Substitutions in an antibody Fv against a Clostridium helix-turn-helix domain

The target was a helix-turn-helix domain from Clostridium: MNNKFLFEEFKKKNITISKLACECKLAYATCYDILSGKKKNPSISSVHKIASYLNISIDKLMEDGSDEKSCIED

The starting Fv, numbered sequentially along each chain: VH: EVQLVESGGGLVQPGGSLRLSCAASGFTFSSYNMHWVRQAPGKGLEWVSAISSSGGTIYYADSVKGRFTISRDNSKNTLYLQMNSLRAEDTAVYYCARDPYTTDMILFTFDVWGQGTLVTVSS VL: DIQMTQSPSSLSASVGDRVTITCQASQDIGKYLNWYQQKPGKAPKLLIYDATNLETGVPSRFSGSGSGTDFTFTISSLQPEDIATYYCQQDLNEPGTFGQGTKVEIK

A model of the two together, with the target as the first chain:
């Protein structure tokens, strides 16, 4: 998942994480962990709710072509 | 090996200026948010400043706002801290630290630290 | 700013002892708490993130628990190399506040 793209789209909406969580009917921690990249394998249901609210293509969000993995190696 | 190396510390008089550098190696520096954290002699840790991977978001601790400027040069893999109007309470070892998450969302988890550079502000 | 209060400020224990350090946040921070170890003359090292998750390469004798405002760090069997100061730190909001530290010494 392209977490950097997701966070950029979230920023464009100029809303709080609390507002996103409320509108998506998700826990605050779920939204925080998905936006930050702390959650490595978020559920497709949670991602779909966030993507739908932010009006972004889930296919583009799930596209693998980015170095922006949340895992840290070397 | 992932490594951060600070430099530029030294002795400076109150009201003076000093520029710290942090050289990064062994990872894609431009992908990571970076921080400065300081520790006064014999005291605990105090977060100082953060800059996002793009440089688009910057935070400062209240104690340094208006006096310190964080910046980065991604082409040189280097983080900077410009310190102006230095005070005795700024005396500390200054560490640079890496935020492990590669979004522009600044977090306060520090997985890699440099060894620090000592800044002494004294007459 | 969120204040982080550690207890105790210092302790001495024998090799093999169970060591417990507590950390209290001035407001609910969920799971967003980290623990760092700083050996004398060295930079801090991340041991535990998000209250309970052990950083890669950290020995299993280290553990963390808690959520909300009350957190605990435990060394199940203290070793000579564990002489250090331990810091908690909240990761919910800027400015990422640290506790005052707990110095651990061997008797």
């Amino acid at each position: 998942m392209n977490n950097k793209f997701l966070f950029e789209e979230f920023k464009k909406k100029n809303i709080t994480i609390s507002k996103l969580a409320c509108e998506c009917k998700l826990a605050y921690a779920t939204c925080y962990d998905i936006l930050s990249g702390k959650k490595k394998n978020p559920s497709i249901s949670s991602v779909h709710k966030i993507a739908s609210y932010l009006n972004i293509s889930i296919d583009k969000l799930m596209e693998d072509g980015s170095d922006e993995k949340s895992c840290i190696e070397d | 090996e992932v490594q951060l190396v600070e430099s530029g510390g030294g002795l400076v008089q109150p009201g003076g200026s000093l520029r710290l550098s942090c050289a990064a190696s062994g990872f894609t520096f431009s992908s990571y948010n970076m921080h400065w954290v300081r520790q006064a002699p014999g005291k605990g840790l105090e977060w100082v400043s953060a800059i996002s991977s793009s440089g688009g978001t910057i935070y400062y601790a209240d104690s340094v706002k208006g006096r310190f400027t964080i910046s980065r040069d991604n082409s040189k893999n280097t983080l900077y801290l410009q310190m102006n109007s230095l005070r005795a309470e700024d005396t500390a070892v200054y560490y640079c630290a890496r935020d492990p998450y590669t979004t522009d969302m600044i977090l306060f988890t520090f997985d890699v630290w440099g060894q620090g550079t000592l800044v002494t502000v004294s007459s | 700013d969120i204040q982080m209060t550690q207890s105790p400020s210092s302790l001495s224990a024998s090799v093999g002892d169970r060591v417990t350090i507590t950390c209290q946040a001035s407001q609910d921070i969920g799971k967003y708490l980290n623990w760092y170890q700083q050996k004398p003359g060295k930079a801090p090292k991340l041991l535990i993130y998000d209250a309970t998750n052990l950083e890669t390469g950290v020995p299993s004798r280290f553990s963390g628990s808690g959520s909300g405002t009350d957190f605990t760090f435990t060394i199940s069997s203290l070793q000579p190399e564990d002489i250090a100061t331990y810091y908690c730190q909240q990761d919910l909001n800027e400015p990422g506040t640290f506790g005052q530290g707990t110095k651990v010494e061997i008797k």

All structures and binding effects described here were computed, and none was measured.

1. Light K31D weakened the modelled interaction. This CDR-L1 lysine had formed a salt bridge with target D33, whereas the aspartate paired with target K39. The Fv shifted, and CDR-H3 picked up contacts with target D67 and K69. Either charge could find a partner, but the exchange did not pay on its own, and the starting design remained the running best.

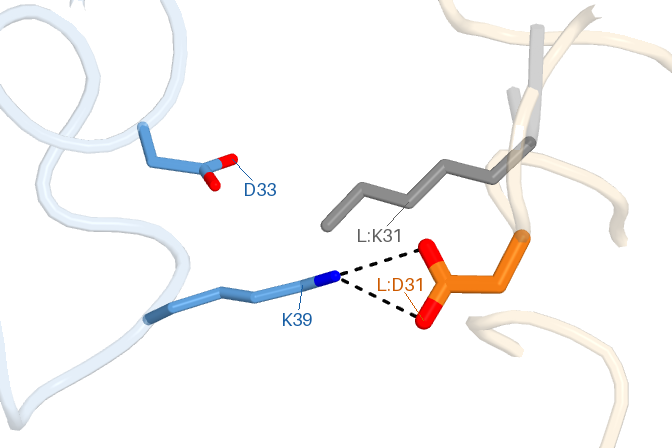
Light K31D near target D33 and K39, with the old side chain gray, the new one orange and target residues blue. Dashes in these pictures mark polar contacts in a single prediction; a bond that most other predictions lack is treated as absent in the text.

2. Heavy T57Q and D104Y with light K31D and N93W improved predicted binding, and all four were carried forward. Heavy D104 in CDR-H3 had paired with target K4 but sat close to the like charge of target E8. Tyrosine gave up the salt bridge, removed that likely repulsion and lay against target K4, F7 and E8. Light W93 reached target Y28, where asparagine had made no steady contact. Heavy Q57 grazed target F7 instead of K11, and light D31 again paired with target K39. As the Fv shifted, light L92 met target A29 and Y32, while light D91 lost a backbone hydrogen bond to target Y32. This design alone could not apportion the credit.

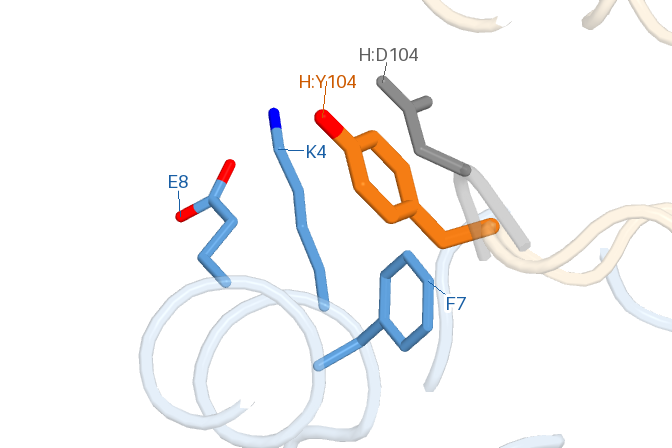
Heavy D104Y beside target K4, F7 and E8.

3. Heavy L107V was predicted to be harmful. The CDR-H3 leucine had rested against target Y32, S36 and K38, but the shorter valine only skimmed the first two. Light D50 also lost its salt bridge to target K38. Leucine's reach apparently mattered, and new contacts from heavy Q57 and light D91 did not compensate.

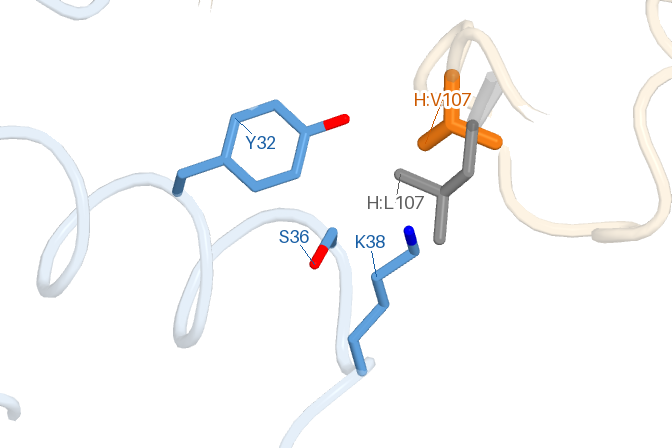
Heavy L107V with target Y32, S36 and K38.

4. Light G30T outperformed the running best in silico and replaced it. Glycine had made no steady contact, while threonine brushed target A29, and heavy Y59 gained a hydrogen bond to target K11. So small a local contact suggests that part of the benefit was indirect, perhaps from a less flexible CDR-L1.

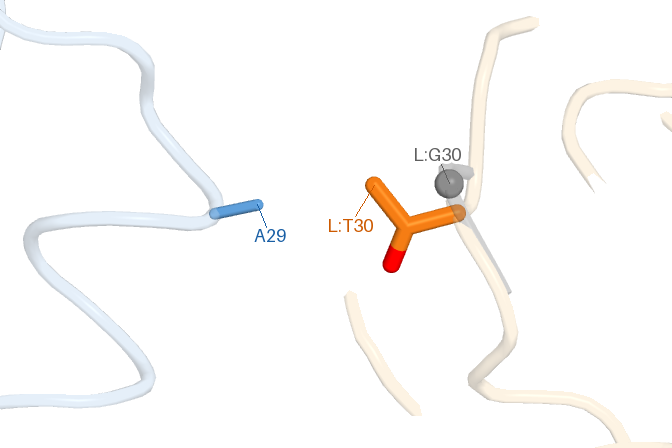
Light G30T next to target A29.

5. With light T30L, predicted binding was reduced. Leucine made fuller contact with target A29 than threonine had, but light E94 lost its contact with target Y32. The extra bulk may have disturbed the neighboring fit. Threonine, which had now beaten both a smaller and a larger residue, stayed.

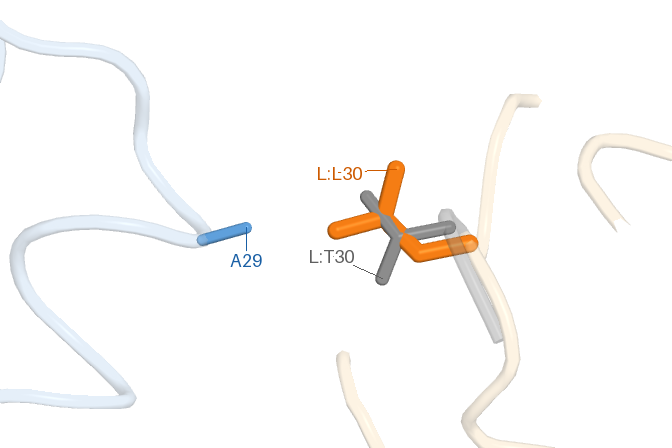
Light T30L next to target A29.

6. Light Y32Q left predicted binding about the same. The CDR-L1 tyrosine had lain against target Y32, D33, K38 and K39 and hydrogen-bonded to D33. Glutamine gave up the ring's packing but hydrogen-bonded to both target D33 and K38, which plausibly evened the trade. The running best kept its tyrosine.

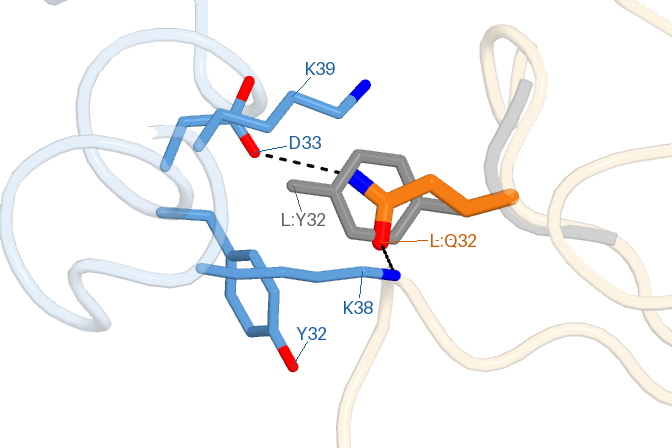
Light Y32Q among target Y32, D33, K38 and K39.

7. Heavy Y101D and Y104G with light L92P and E94G were computed to be strongly unfavorable. The complex could not be placed reliably, so only the old contacts offered clues. Heavy Y101 had covered target K38 and I72, and heavy Y104 had covered target K4, F7 and E8. In CDR-L3, L92 had touched target Y28, A29 and Y32, with a backbone hydrogen bond to Y28, and E94 had touched target Y32. Stripping side chains from both loops probably removed too much surface.

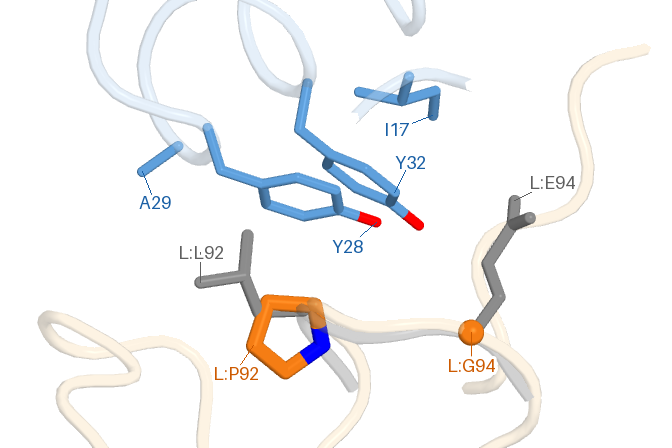
Light L92P and E94G laid onto the earlier design's pose, with target I17, Y28, A29 and Y32.

8. Heavy P100R made the modelled interaction stronger and joined the running best. Neither the proline nor the arginine touched the target steadily, so contacts did not explain the gain. A change in the shape or charge of CDR-H3 is one possibility.

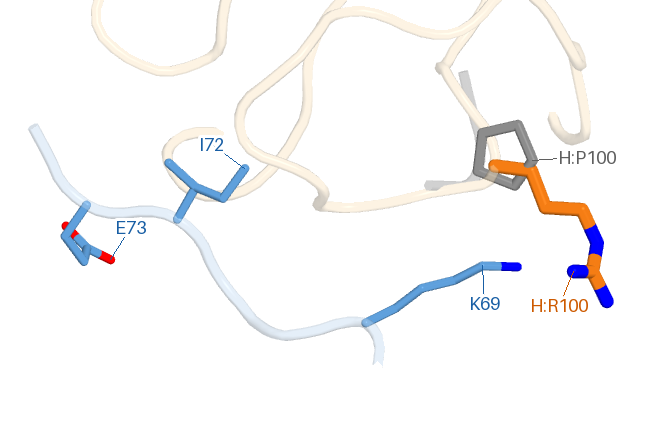
Heavy P100R, shown with target K69, I72 and E73.

9. Heavy Y104D, a return to the starting residue, underperformed in silico. Aspartate still touched target K4 and F7 but lost the packing and hydrogen bond that tyrosine had by then made with target E8. This isolated one substitution from design 2 and supported keeping tyrosine: a neutral ring with a hydroxyl likely suits a phenylalanine and a glutamate better than another acid does.

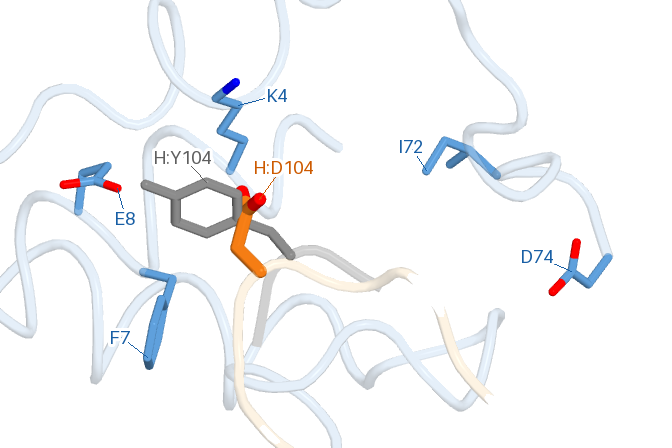
Heavy Y104D with target K4, F7, E8, I72 and D74.

10. Heavy Y59A reduced predicted binding and was dropped. In the running best, this CDR-H2 tyrosine only grazed target F7 and K11, and alanine made no steady contact. The ring may have contributed more than its marginal contacts suggested, or supported the surrounding loops.

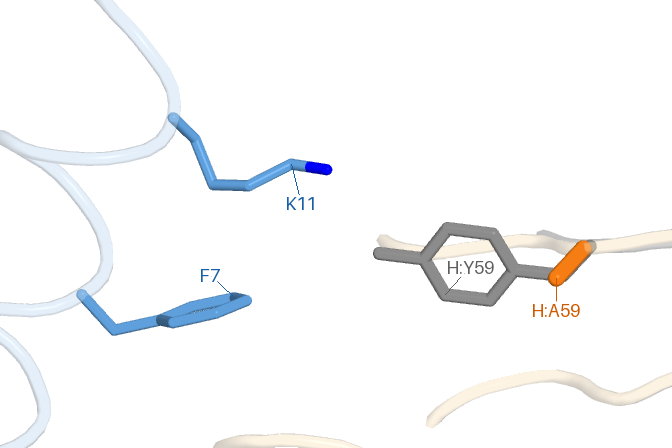
Heavy Y59A near target F7 and K11.

11. Combining heavy Y59G with light D31T, W93F and E94V made the modelled interaction much weaker, and the Fv moved on the target. Heavy G59 lost the ring, as alanine had. Light T31 replaced the salt bridge to target K39 with a faint touch, light F93 still met target Y28, and light V94 only skimmed target Y28 and Y32. Several losses probably added up, though their shares could not be separated.

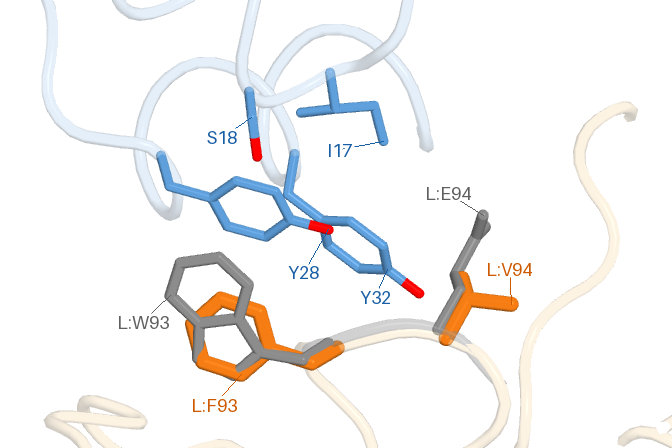
Light W93F and E94V with target I17, S18, Y28 and Y32.

12. Heavy S54Y was predicted to be harmless but brought no clear gain. The CDR-H2 serine had no steady partner, and tyrosine just reached target E8. The position seemed too peripheral for a ring to add much, and serine was retained.

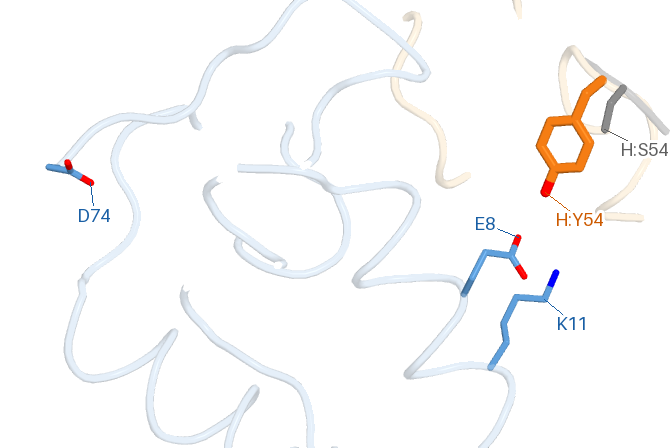
Heavy S54Y with target E8, K11 and D74.

13. Heavy S54I, I106R and L107I with light D50P sharply reduced predicted binding and left no trustworthy model of the complex. Heavy S54 had been free of contacts, and heavy I106 had brushed target Y32. Heavy L107 and light D50 had both engaged target K38. Removing that salt bridge, reshaping the leucine and adding a positive charge nearby could each have hurt.

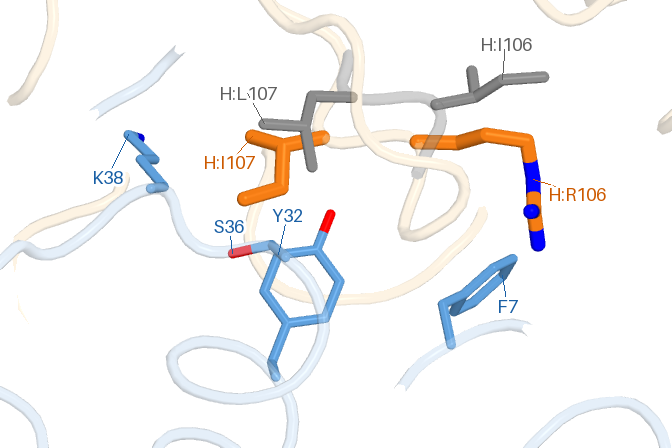
Heavy L107I and I106R laid onto the earlier design's pose, with target F7, Y32, S36 and K38.

14. Heavy T103S was computed to be unfavorable. The CDR-H3 threonine had lightly touched target S36 and K69, and serine formed a hydrogen bond to the backbone of target S36. However, the Fv shifted, and heavy Y104 lost both its packing and its hydrogen bond with target E8. The new bond apparently came at the expense of a more valuable neighbor.

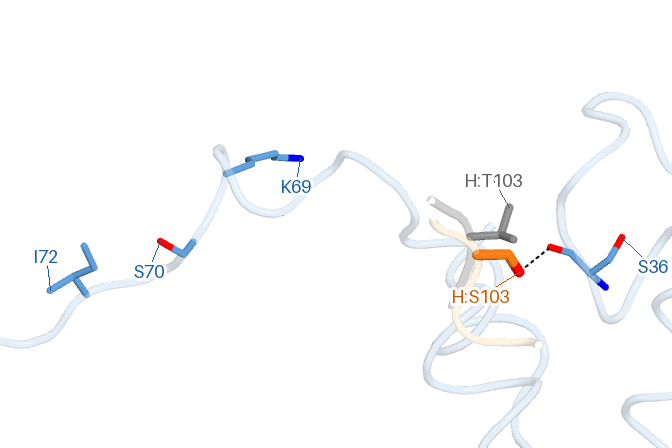
Heavy T103S with target S36, K69, S70 and I72.

15. Heavy Y104F with light D31E, Y32D and L92R underperformed badly in silico, and the binding arrangement was uncertain. Phenylalanine lacked the hydroxyl that had bonded to target E8, and light E31 lengthened the partner of target K39. Light D32 put an acid where tyrosine had bonded to target D33, a likely repulsion, while light R92 put a charge where leucine had met target Y28, A29 and Y32. No single cause could be identified.

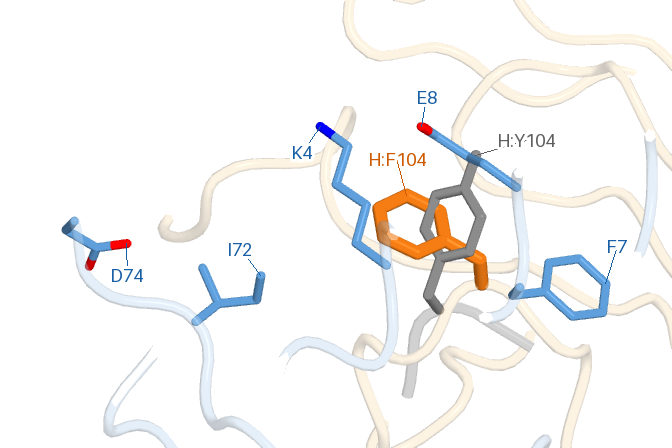
Heavy Y104F with target K4, F7, E8, I72 and D74.

16. Heavy S53Y and T103V with light D50P and L92F were predicted to be very harmful, again without a dependable structure. Heavy S53 had made no steady contact, and heavy T103 only glancing ones. Light P50 could not keep the salt bridge to target K38, and light F92 may have crowded target Y28, A29 and Y32.

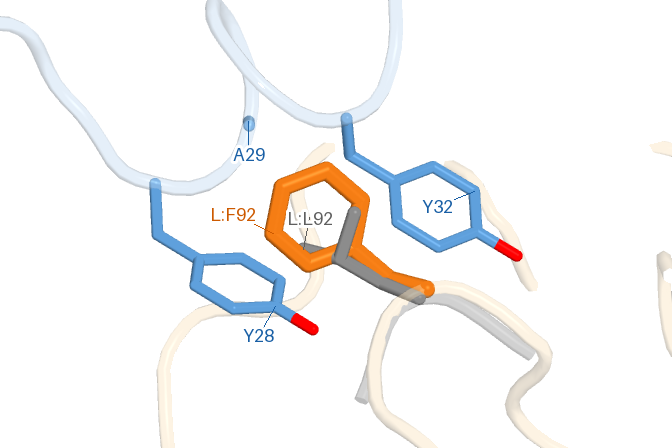
Light L92F laid onto the earlier design's pose, with target Y28, A29 and Y32.

17. After heavy S54R, predicted binding was essentially unchanged, and the running best stood. Unlike serine, arginine reached target D74, though without a salt bridge. That residue ends the target chain and may be too mobile to offer much.

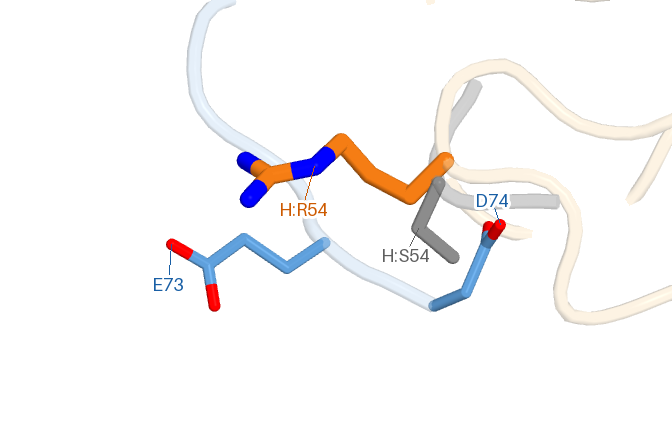
Heavy S54R near target E73 and D74.

18. Heavy S52T, S53Y and S54R with light D50S greatly weakened the modelled interaction. None of these heavy serines had held the target, and heavy T52 did not either. Heavy Y53 touched target E73 and bonded to the backbone of target I72, while heavy R54 formed a salt bridge with target D74. Light S50, however, lost the salt bridge to target K38. In the shifted complex, heavy Y104 left target E8 for N3 and the backbone of L35 and S36, and light L92 lost its backbone bond to target Y28. Gains on the tail apparently could not replace these central contacts.

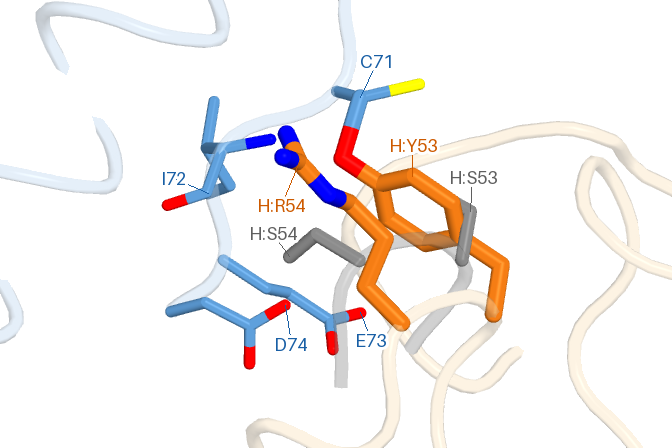
Heavy S53Y and S54R with target C71, I72, E73 and D74.

The best overall was design 8, carrying heavy T57Q, P100R and D104Y and light G30T, K31D and N93W. Its interface was modelled with confidence, and its predicted binding was far better than the starting design's: VH: EVQLVESGGGLVQPGGSLRLSCAASGFTFSSYNMHWVRQAPGKGLEWVSAISSSGGQIYYADSVKGRFTISRDNSKNTLYLQMNSLRAEDTAVYYCARDRYTTYMILFTFDVWGQGTLVTVSS VL: DIQMTQSPSSLSASVGDRVTITCQASQDITDYLNWYQQKPGKAPKLLIYDATNLETGVPSRFSGSGSGTDFTFTISSLQPEDIATYYCQQDLWEPGTFGQGTKVEIK

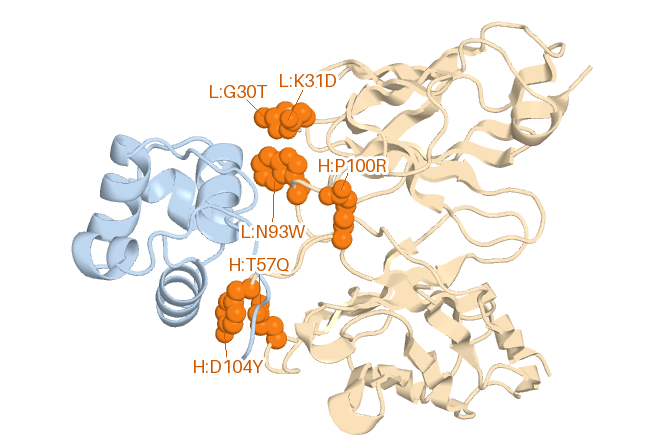
The final complex, with the target pale blue, the binder pale orange and side chains that differ from the start as orange spheres.

The predictions favored covering the target's helical surface with aromatic and aliphatic side chains. That meant tyrosine at heavy 104 against target K4, F7 and E8, tyrosine at heavy 59, and a full-length leucine at heavy 107 against target Y32, S36 and K38. Heavy M105, never varied, spanned target F7, Y32, L35 and S36, while light L92 and W93 covered target Y28. Threonine was preferred at light 30 and heavy 103, and arginine at heavy 100 for reasons that remained unclear.

Around the polar patch, light 32 accepted tyrosine or glutamine as a hydrogen-bond partner for target D33. Light D50 paired with target K38, and every design replacing it fared far worse in silico, although always alongside other substitutions. Light D31 paired with target K39 but was unfavorable when introduced alone. The predictions argued against placing an acid beside target E8, shrinking heavy 59 or 107, and trading contacts on the helices for new ones on the target's tail.